Engineer: The target is a putative thioredoxin from leotiomyceta: MSVETENAVLPPHIAHSHGPSTSDQALSTEKSQEALFARLTELVKEAPVTLFMKGTPKSPVCRFSRRIVRVLNDHKIMYSYFNVLSDEDVRVGLKAFGEWPTFPQLWVEGELVGGLDIVKEEFSSNPSFLNQHSREENTA

The starting binder is an antibody Fv: VH: QVQLVQSGAEVKKPGASVKVSCKAFGYTFAEYLIHWVRQAPGQGLEWVGWILPDEGETNYAQKFQGRVTMTRDTSISTAYMELSRLRSDDTAVYYCARDGRVRSRRQIWGQGTMVTVSS VL: DIQMTQSPSSVSASVGDRVTIACRASESISDSLNWYQQRPGKAPQLLIYAADNLESGVPSRFSGSGSGTDFTLTINSLQPEDFATYYCQQHHLFILTFGGGTKLEIK

Modelled complex:
């Protein structure tokens, strides 16, 4: 039996499978937004580095998710991931929460760094970018 | 250098369609929203909608629903806005604008394209 | 949809005056507000982004303030080149909504 090891280790956070009560439709949009943002606050802080992407690092669904995974792997960055296609509330909510309309999104210590374009620029212009999150050659 | 370069001025008759192009330089085209904004002579600025070139998602202002189509060709980093069933009050300068980067939210604007609708 | 109410629609002022332009959003937009200057026959140009940040090259006599629903552009000691039309523009949730504009005219 092999233990799967990846650059991204955080299991996907799955929204509740039991449906919310239809009575929650009477709640104000403000209260629903507050609850979602509280959840997102915790989600972006669960790991030091989290990649919110379409798909998984092994099976990226879009080309930009595939490209950012390659960039992070080439720099040997340790990261967790979340497949936003598994949770529509997270997918839509993170765009508003981070004020950024596309995926992938790389979040570091609870702060949005950016998508593919910004992450590539950071690695090329800042040699210490994410150094404290770099993994050793012999990860198991 | 981030830059948006738009197609040239157009003169159209009522009932025709117009397609304005917006070519992007200096950044990853597919990653940023492209907004379209117009300004009729002597009037204010009016948002038409946006396209996200990554997957071609669009969002149109209600006023333009059913008459506007936004597309893109990612191979040449070009966005397009097509407005159909033109009428004289569609006469305006049409701008494309790339949405801002994370935290700055500063839009980068094209030079504008004058569209004149007259019989 | 968020609506932006800009006031006044026009103002007459003299060189050296202080002018204040107000913009109100129909719901909270945090600091997702830009200010633009447009001179006759020219494209709009960014002055202020994120409510209170001066764009590069903009003179310090321009300032922005506000958060949530109420925003202000202030021009201290007007110069001849400041006579133009000014627009606020919100970008909360990726929808751009413009104020109606304020035409600043020489008295």
């Amino acid at each position: 039996m092999s233990v799967e090891t990846e650059n991204a280790v955080l299991p996907p956070h799955i929204a509740h499978s039991h449906g919310p009560s239809t009575s929650d439709q009477a709640l104000s949009t403000e209260k629903s937004q507050e609850a979602l943002f509280a959840r997102l606050t915790e989600l972006v802080k669960e790991a030091p580095v989290t990649l919110f992407m379409k798909g998984t690092p092994k099976s990226p669904v879009c080309r930009f998710s595939r490209r950012i995974v390659r960039v992070l792997n080439d720099h040997k960055i340790m990261y967790s991931y979340f497949n936003v296609l598994s949770d529509e509330d997270v997918r839509v909510g993170l765009k508003a929460f981070g004020e950024w309309p596309t995926f992938p999104q790389l979040w570091v210590e609870g702060e949005l760094v950016g998508g593919l374009d910004i992450v590539k620029e950071e690695f090329s212009s800042n040699p210490s970018f994410l150094n404290q999150h770099s993994r050793e050659e012999n990860t198991a | 250098q981030v830059q948006l370069v738009q197609s040239g001025a157009e003169v159209k008759k009522p009932g025709a369609s117009v397609k304005v192009s917006c070519k992007a330089f200096g950044y990853t085209f597919a990653e940023y929203l492209i907004h379209w904004v117009r300004q009729a002579p002597g009037q204010g600025l009016e948002w038409v909608g946006w396209i996200l070139p990554d997957e071609g998602e669009t969002n149109y202002a209600q006023k333009f629903q059913g008459r506007v189509t936004m597309t893109r060709d990612t191979s040449i980093s070009t966005a397009y806005m097509e407005l159909s069933r033109l009428r004289s009050d569609d006469t305006a300068v049409y701008y494309c604008a790339r949405d801002g980067r994370v935290r700055s939210r500063r839009q980068i604007w094209g030079q504008g394209t004058m569209v004149t609708v007259s019989s | 949809d968020i609506q932006m109410t800009q006031s006044p629609s026009s103002v007459s002022a003299s060189v050296g005056d202080r002018v204040t332009i107000a913009c109100r959003a129909s719901e909270s937009i945090s600091d997702s507000l830009n200010w633009y200057q447009q001179r006759p026959g020219k494209a709009p140009q960014l002055l202020i982004y994120a409510a209170d940040n001066l764009e590069s090259g903009v003179p310090s006599r321009f300032s922005g303030s506000g958060s949530g629903t109420d925003f202000t552009l202030t021009i201290n000691s007007l110069q001849p080149e400041d006579f133009a039309t000014y627009y606020c523009q919100q970008h909360h949730l990726f929808i751009l909504t413009f104020g109606g504009g304020t035409k600043l005219e020489i008295k």

How does it sit?

Analyst: Every structure and outcome here comes from computational prediction, without experimental confirmation. H: and L: mark the binder's heavy and light chains, and unprefixed residues are the target's. Numbering is sequential along each chain rather than by an antibody scheme.

H:Glu31, H:Tyr32, H:Val102 and L:Phe94 gather around Trp100, while H:Leu33 and L:Phe94 meet Pro101. CDR-H1 also hydrogen-bonds to Asp117, and arginines in CDR-H3 pair with Glu111 and Glu121. This design is the initial template, and any mutant that improves on the template takes its place.

Engineer: H:Leu33 rests against Pro101. Does H:L33Y make the binder–target association less stable?

Analyst: Yes, association is predicted to become far less stable. The mutant has no reliable pose, so its contacts are unknown. A tyrosine ring may be too bulky for the space beside Pro101.

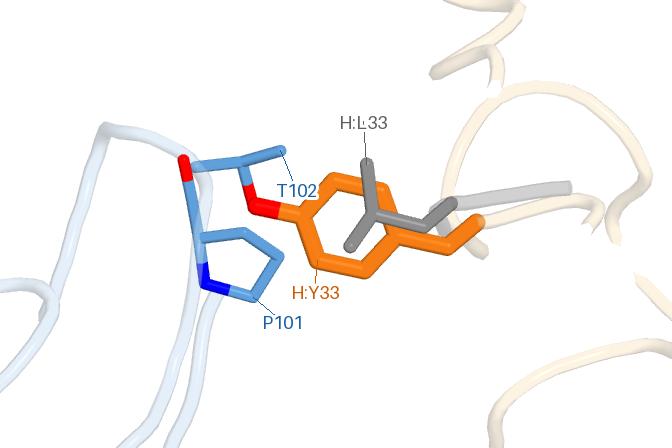
H:L33Y overlaid on the template's pose near Pro101 and Thr102, with the old side chain gray, the new one orange and target residues blue. The close-ups each come from a single predicted structure, whose polar contacts are dashed; the discussion ignores those that don't recur across predictions.

Engineer: L:Phe94, in CDR-L3, touches Lys95, Glu99, Trp100 and Pro101. Should L:F94I be considered a gain-of-binding variant?

Analyst: No, it loses much of its predicted binding and cannot be placed with confidence. Isoleucine is still hydrophobic, which suggests that this stretch needs the broad, flat face of a ring.

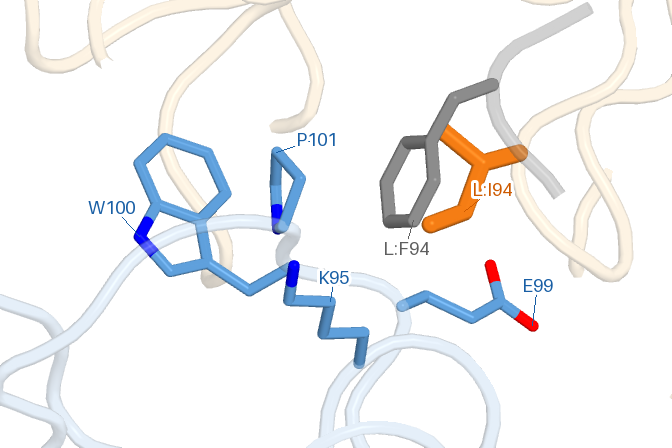
L:F94I with Lys95, Glu99, Trp100 and Pro101.

Engineer: H:Glu31 lies against Trp100, Gly115, Leu116 and Asp117. It hydrogen-bonds to the backbone of the latter two, and through its own backbone to Thr102. What is the expected binding outcome of H:E31G?

Analyst: Probably greatly diminished binding, and no dependable pose emerges. Glycine removes a negative charge near Asp117, but any relief is likely outweighed by losing the side chain's packing and hydrogen bonds. It may also loosen the loop.

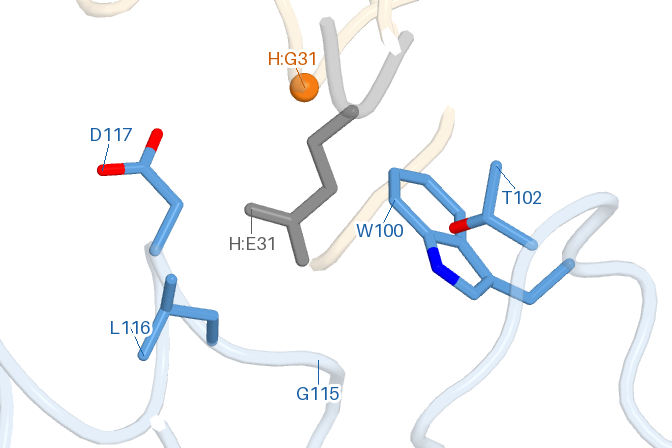
H:E31G overlaid on the template's pose, with Trp100, Thr102, Gly115, Leu116 and Asp117.

Engineer: H:Tyr32 contacts Trp100 and hydrogen-bonds to Asp117. Does H:Y32K make the association less stable?

Analyst: Yes, the modelled association is much less stable, with no trustworthy pose. Lysine could in principle pair with Asp117, but a flexible, charged chain is probably a poor substitute for a ring against Trp100.

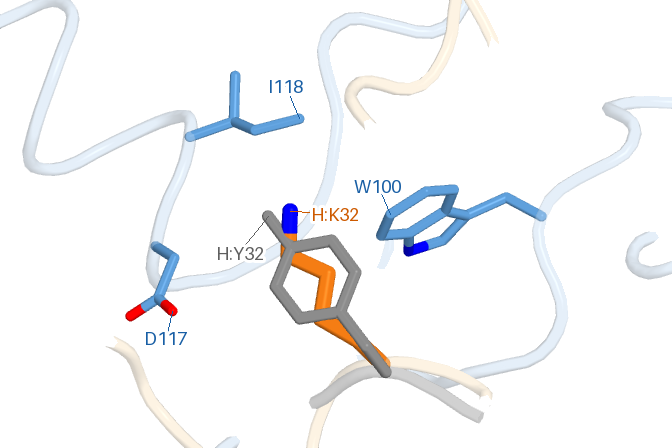
H:Y32K with Trp100, Asp117 and Ile118.

Engineer: H:Val102, in CDR-H3, sits on Trp100, Leu112 and Ile118. Should H:V102P be considered a gain-of-binding variant?

Analyst: Yes, the predicted gain is large, and this mutant becomes the template. Proline touches the same hydrophobic residues, and neighboring H:Arg101 now leans on Ile118. Since proline restricts the backbone, it may hold the loop in a shape that suits this patch.

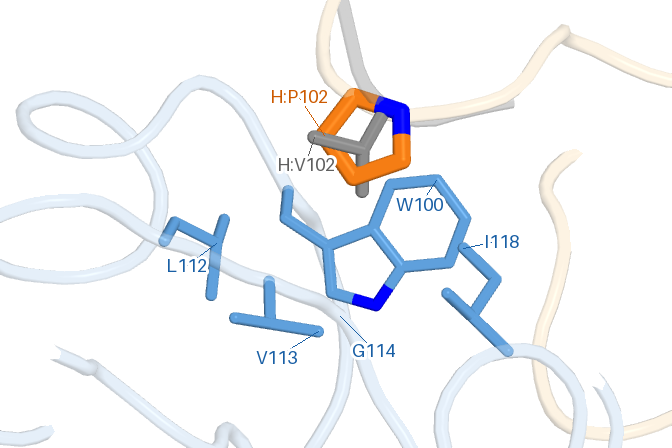
H:V102P with Trp100, Leu112, Val113, Gly114 and Ile118.

Engineer: L:His92, in CDR-L3, hydrogen-bonds to Glu99. What is the expected binding outcome of L:H92L?

Analyst: Probably improved binding, so the template now carries both H:V102P and L:H92L. The leucine makes no consistent target contact. Elsewhere, H:Tyr32 gains packing and a hydrogen bond with Asp117 relative to the previous template, and H:Arg101 adds a salt bridge to Glu122.

Meanwhile H:Pro102 leaves Ile118, L:Leu93 eases away from Ala96, and H:Arg105 loses its hydrogen bond to the Glu99 backbone. The benefit seems indirect, perhaps from how the loops settle together.

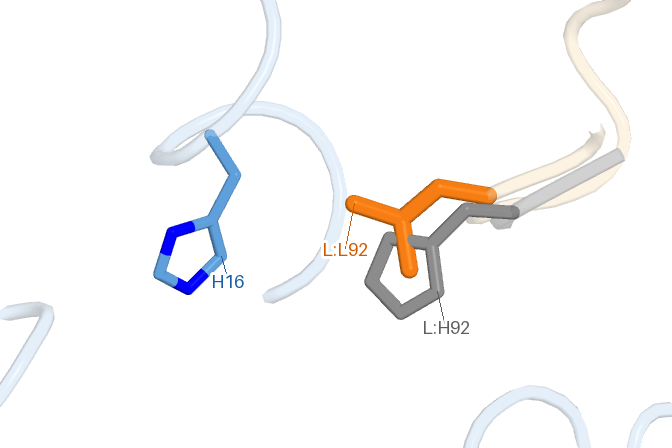
L:H92L near His16, with the previous binder overlaid on the new pose.

Engineer: With L:Leu92 making no lasting contact, does L:L92R make the association less stable?

Analyst: Yes, it is computed to be less stable, so leucine stays. Arginine finds no regular partner either. H:Arg105 pairs with Glu99 and H:Pro102 returns to Ile118, but H:Tyr32 lets go of Asp117, and H:Arg101 of Glu122. Leucine may support the surrounding loops better than the more polar histidine or arginine does.

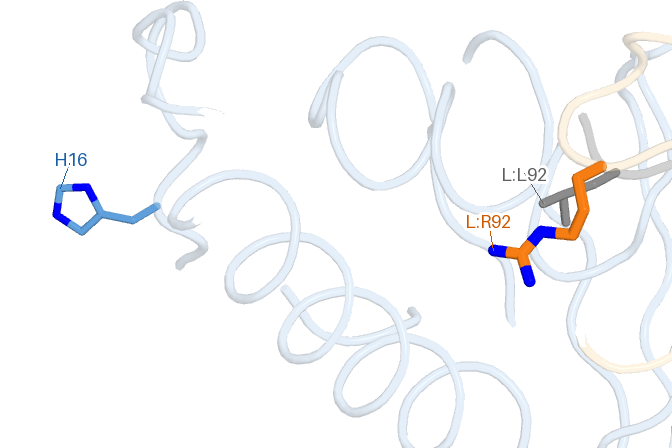
L:L92R near His16.

Engineer: L:Ser32, in CDR-L1, hydrogen-bonds to Glu99. Should L:S32K be considered a gain-of-binding variant?

Analyst: No, it is predicted to lose binding. Lysine does lie against Glu99 and form a salt bridge, but the binder shifts. H:Pro102 regains Ile118, while the links from H:Tyr32 to Asp117 and H:Arg101 to Glu122 disappear. Accommodating the longer side chain apparently costs more than the charge pair returns.

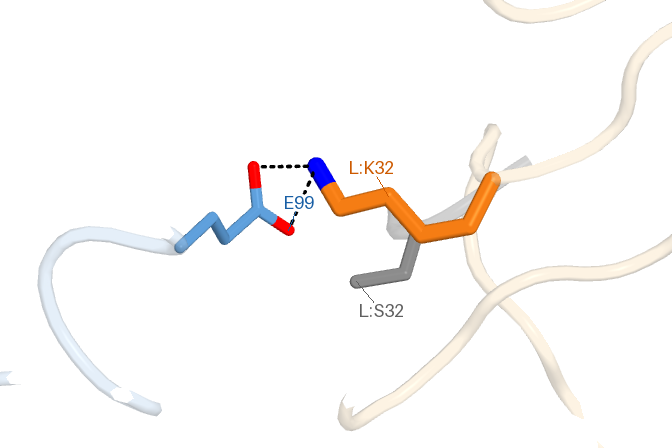
L:S32K with Glu99.

Engineer: L:Asp31 sits close to Glu99, another negative charge. What is the expected binding outcome of L:D31N?

Analyst: Probably diminished binding. Asparagine removes the like-charge pairing and makes no persistent contact. H:Pro102 picks up Ile118, but H:Arg101 loses Glu122 and H:Arg103 comes off Glu99. The local contacts don't explain the loss, though the aspartate might help position the arginine-rich CDR-H3.

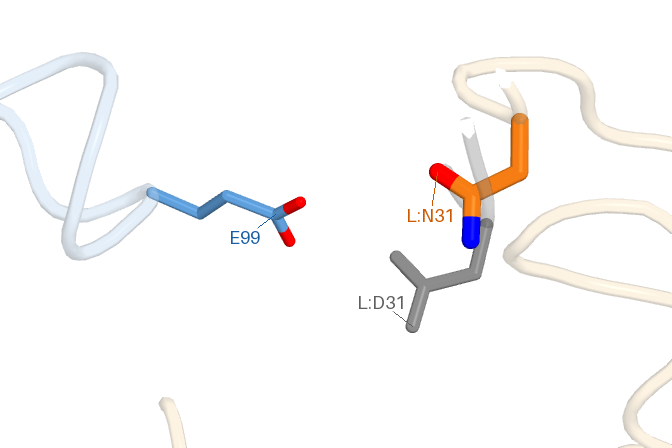
L:D31N with Glu99.

Engineer: H:Arg101 lies along Ile118 and forms salt bridges with Glu121 and Glu122. Does H:R101S make the association less stable?

Analyst: Yes, far less stable in the prediction. Serine touches Trp100 instead. H:Arg103 moves from Glu99 to Ile118 and Glu122, H:Arg105 pairs with Glu99, and H:Tyr32 loses Asp117. The other arginines seem unable to make up for a long, positive side chain that reaches both glutamates on this helix.

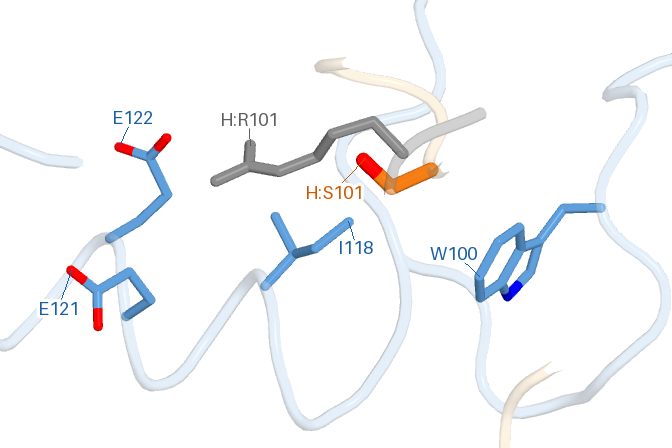
H:R101S with Trp100, Ile118, Glu121 and Glu122.

Engineer: In the template, H:Arg103 rests on Glu99. Should H:R103N be considered a gain-of-binding variant?

Analyst: No, modelled binding falls. Asparagine only grazes Glu122. H:Pro102 regains Ile118, L:Leu93 regains Ala96, and L:Asp31 is no longer near Glu99, but the hydrogen bond from H:Tyr32 to Asp117 goes. Arginine's reach and charge probably suit this acidic surface better.

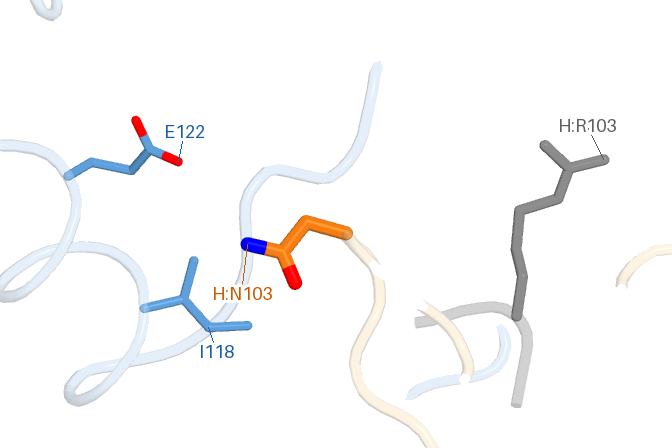
H:R103N with Ile118 and Glu122, the template overlaid on the mutant's pose.

Engineer: H:Gly100 just brushes Trp100 and Ile118. What is the expected binding outcome of H:G100I?

Analyst: Probably diminished binding. Despite its size, isoleucine only skims Trp100. L:Asp31 parts from Glu99, and H:Tyr32 again loses its hydrogen bond to Asp117. The bulk buys no packing and may disturb a loop shape that glycine allows.

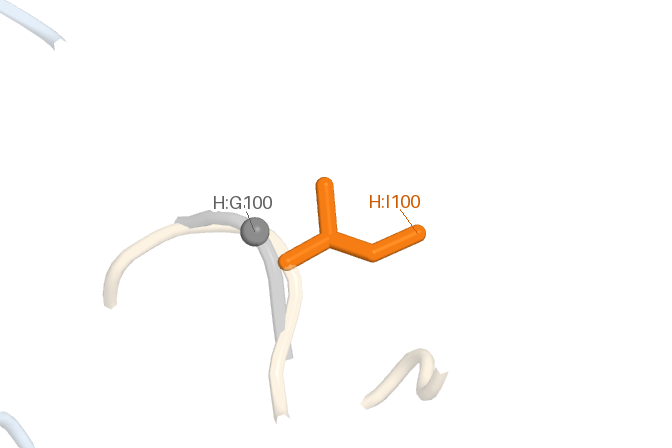
H:G100I, with no target residue near enough to be drawn.

Engineer: L:Leu93 has only a glancing contact with Ala96. Does L:L93T make the association less stable?

Analyst: Yes, predicted stability drops sharply, and the pose becomes uncertain. So faint a contact doesn't account for that. Leucine may help shape CDR-L3 and present L:Phe94 in a way that the smaller, polar threonine cannot.

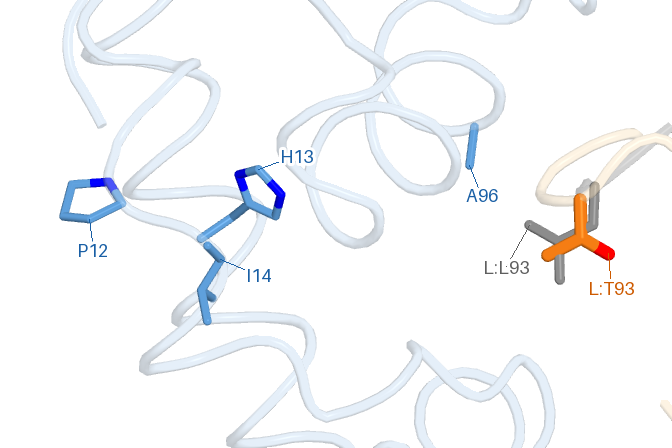
L:L93T with Pro12, His13, Ile14 and Ala96.

Engineer: H:Tyr32 now lies against both Trp100 and Asp117, hydrogen-bonding to the latter. Should H:Y32V be considered a gain-of-binding variant?

Analyst: No, a large loss of binding is predicted. Valine keeps Trp100 but not Asp117, and the binder moves, taking H:Arg103 and L:Asp31 away from Glu99. Together with H:Y32K, this suggests that neither charge nor hydrophobicity alone replaces a ring tipped with a hydroxyl.

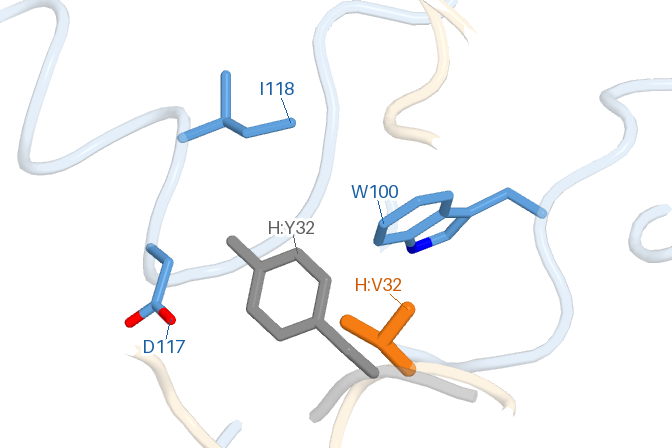
H:Y32V with Trp100, Asp117 and Ile118.

Engineer: Which design comes out best?

Analyst: The one carrying the replacements H:V102P and L:H92L. It is predicted to bind far better than the start, with moderate confidence in its interface. Its sequence is: VH: QVQLVQSGAEVKKPGASVKVSCKAFGYTFAEYLIHWVRQAPGQGLEWVGWILPDEGETNYAQKFQGRVTMTRDTSISTAYMELSRLRSDDTAVYYCARDGRPRSRRQIWGQGTMVTVSS VL: DIQMTQSPSSVSASVGDRVTIACRASESISDSLNWYQQRPGKAPQLLIYAADNLESGVPSRFSGSGSGTDFTLTINSLQPEDFATYYCQQHLLFILTFGGGTKLEIK

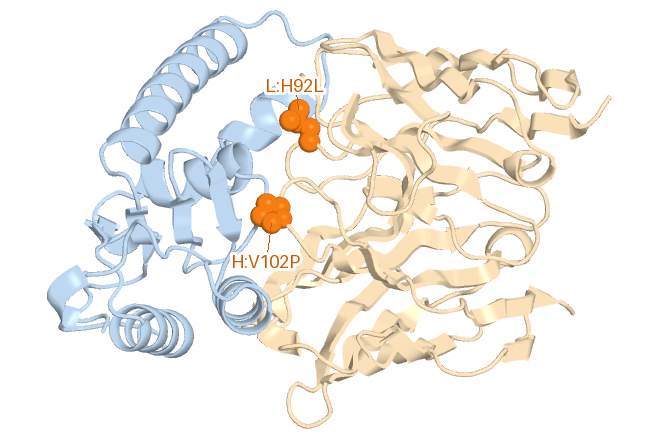
The whole final complex, with the target pale blue, the binder pale orange, and H:Pro102 and L:Leu92 as orange spheres.

Engineer: What does this target want from a binder?

Analyst: The predictions favor close-fitting cover around Trp100 and Pro101: aromatic rings at H:Tyr32 and L:Phe94, leucine at H:33, and proline at H:102, which also meets Leu112. They favor polar anchors along the adjoining helix, with H:Glu31 bonding to the backbone of Leu116 and Asp117, H:Tyr32 to Asp117, and H:Arg101 spanning Glu121 and Glu122.

Near Glu99, they prefer L:Ser32, L:Asp31 and H:Arg103 to the alternatives tried. They also favor L:Leu92, L:Leu93 and H:Gly100, which hardly meet the target and probably shape the loops. They argue against shrinking the anchors, adding bulk at H:33 or H:100, and improving a local charge pairing at the expense of the contacts with Asp117 and Glu122.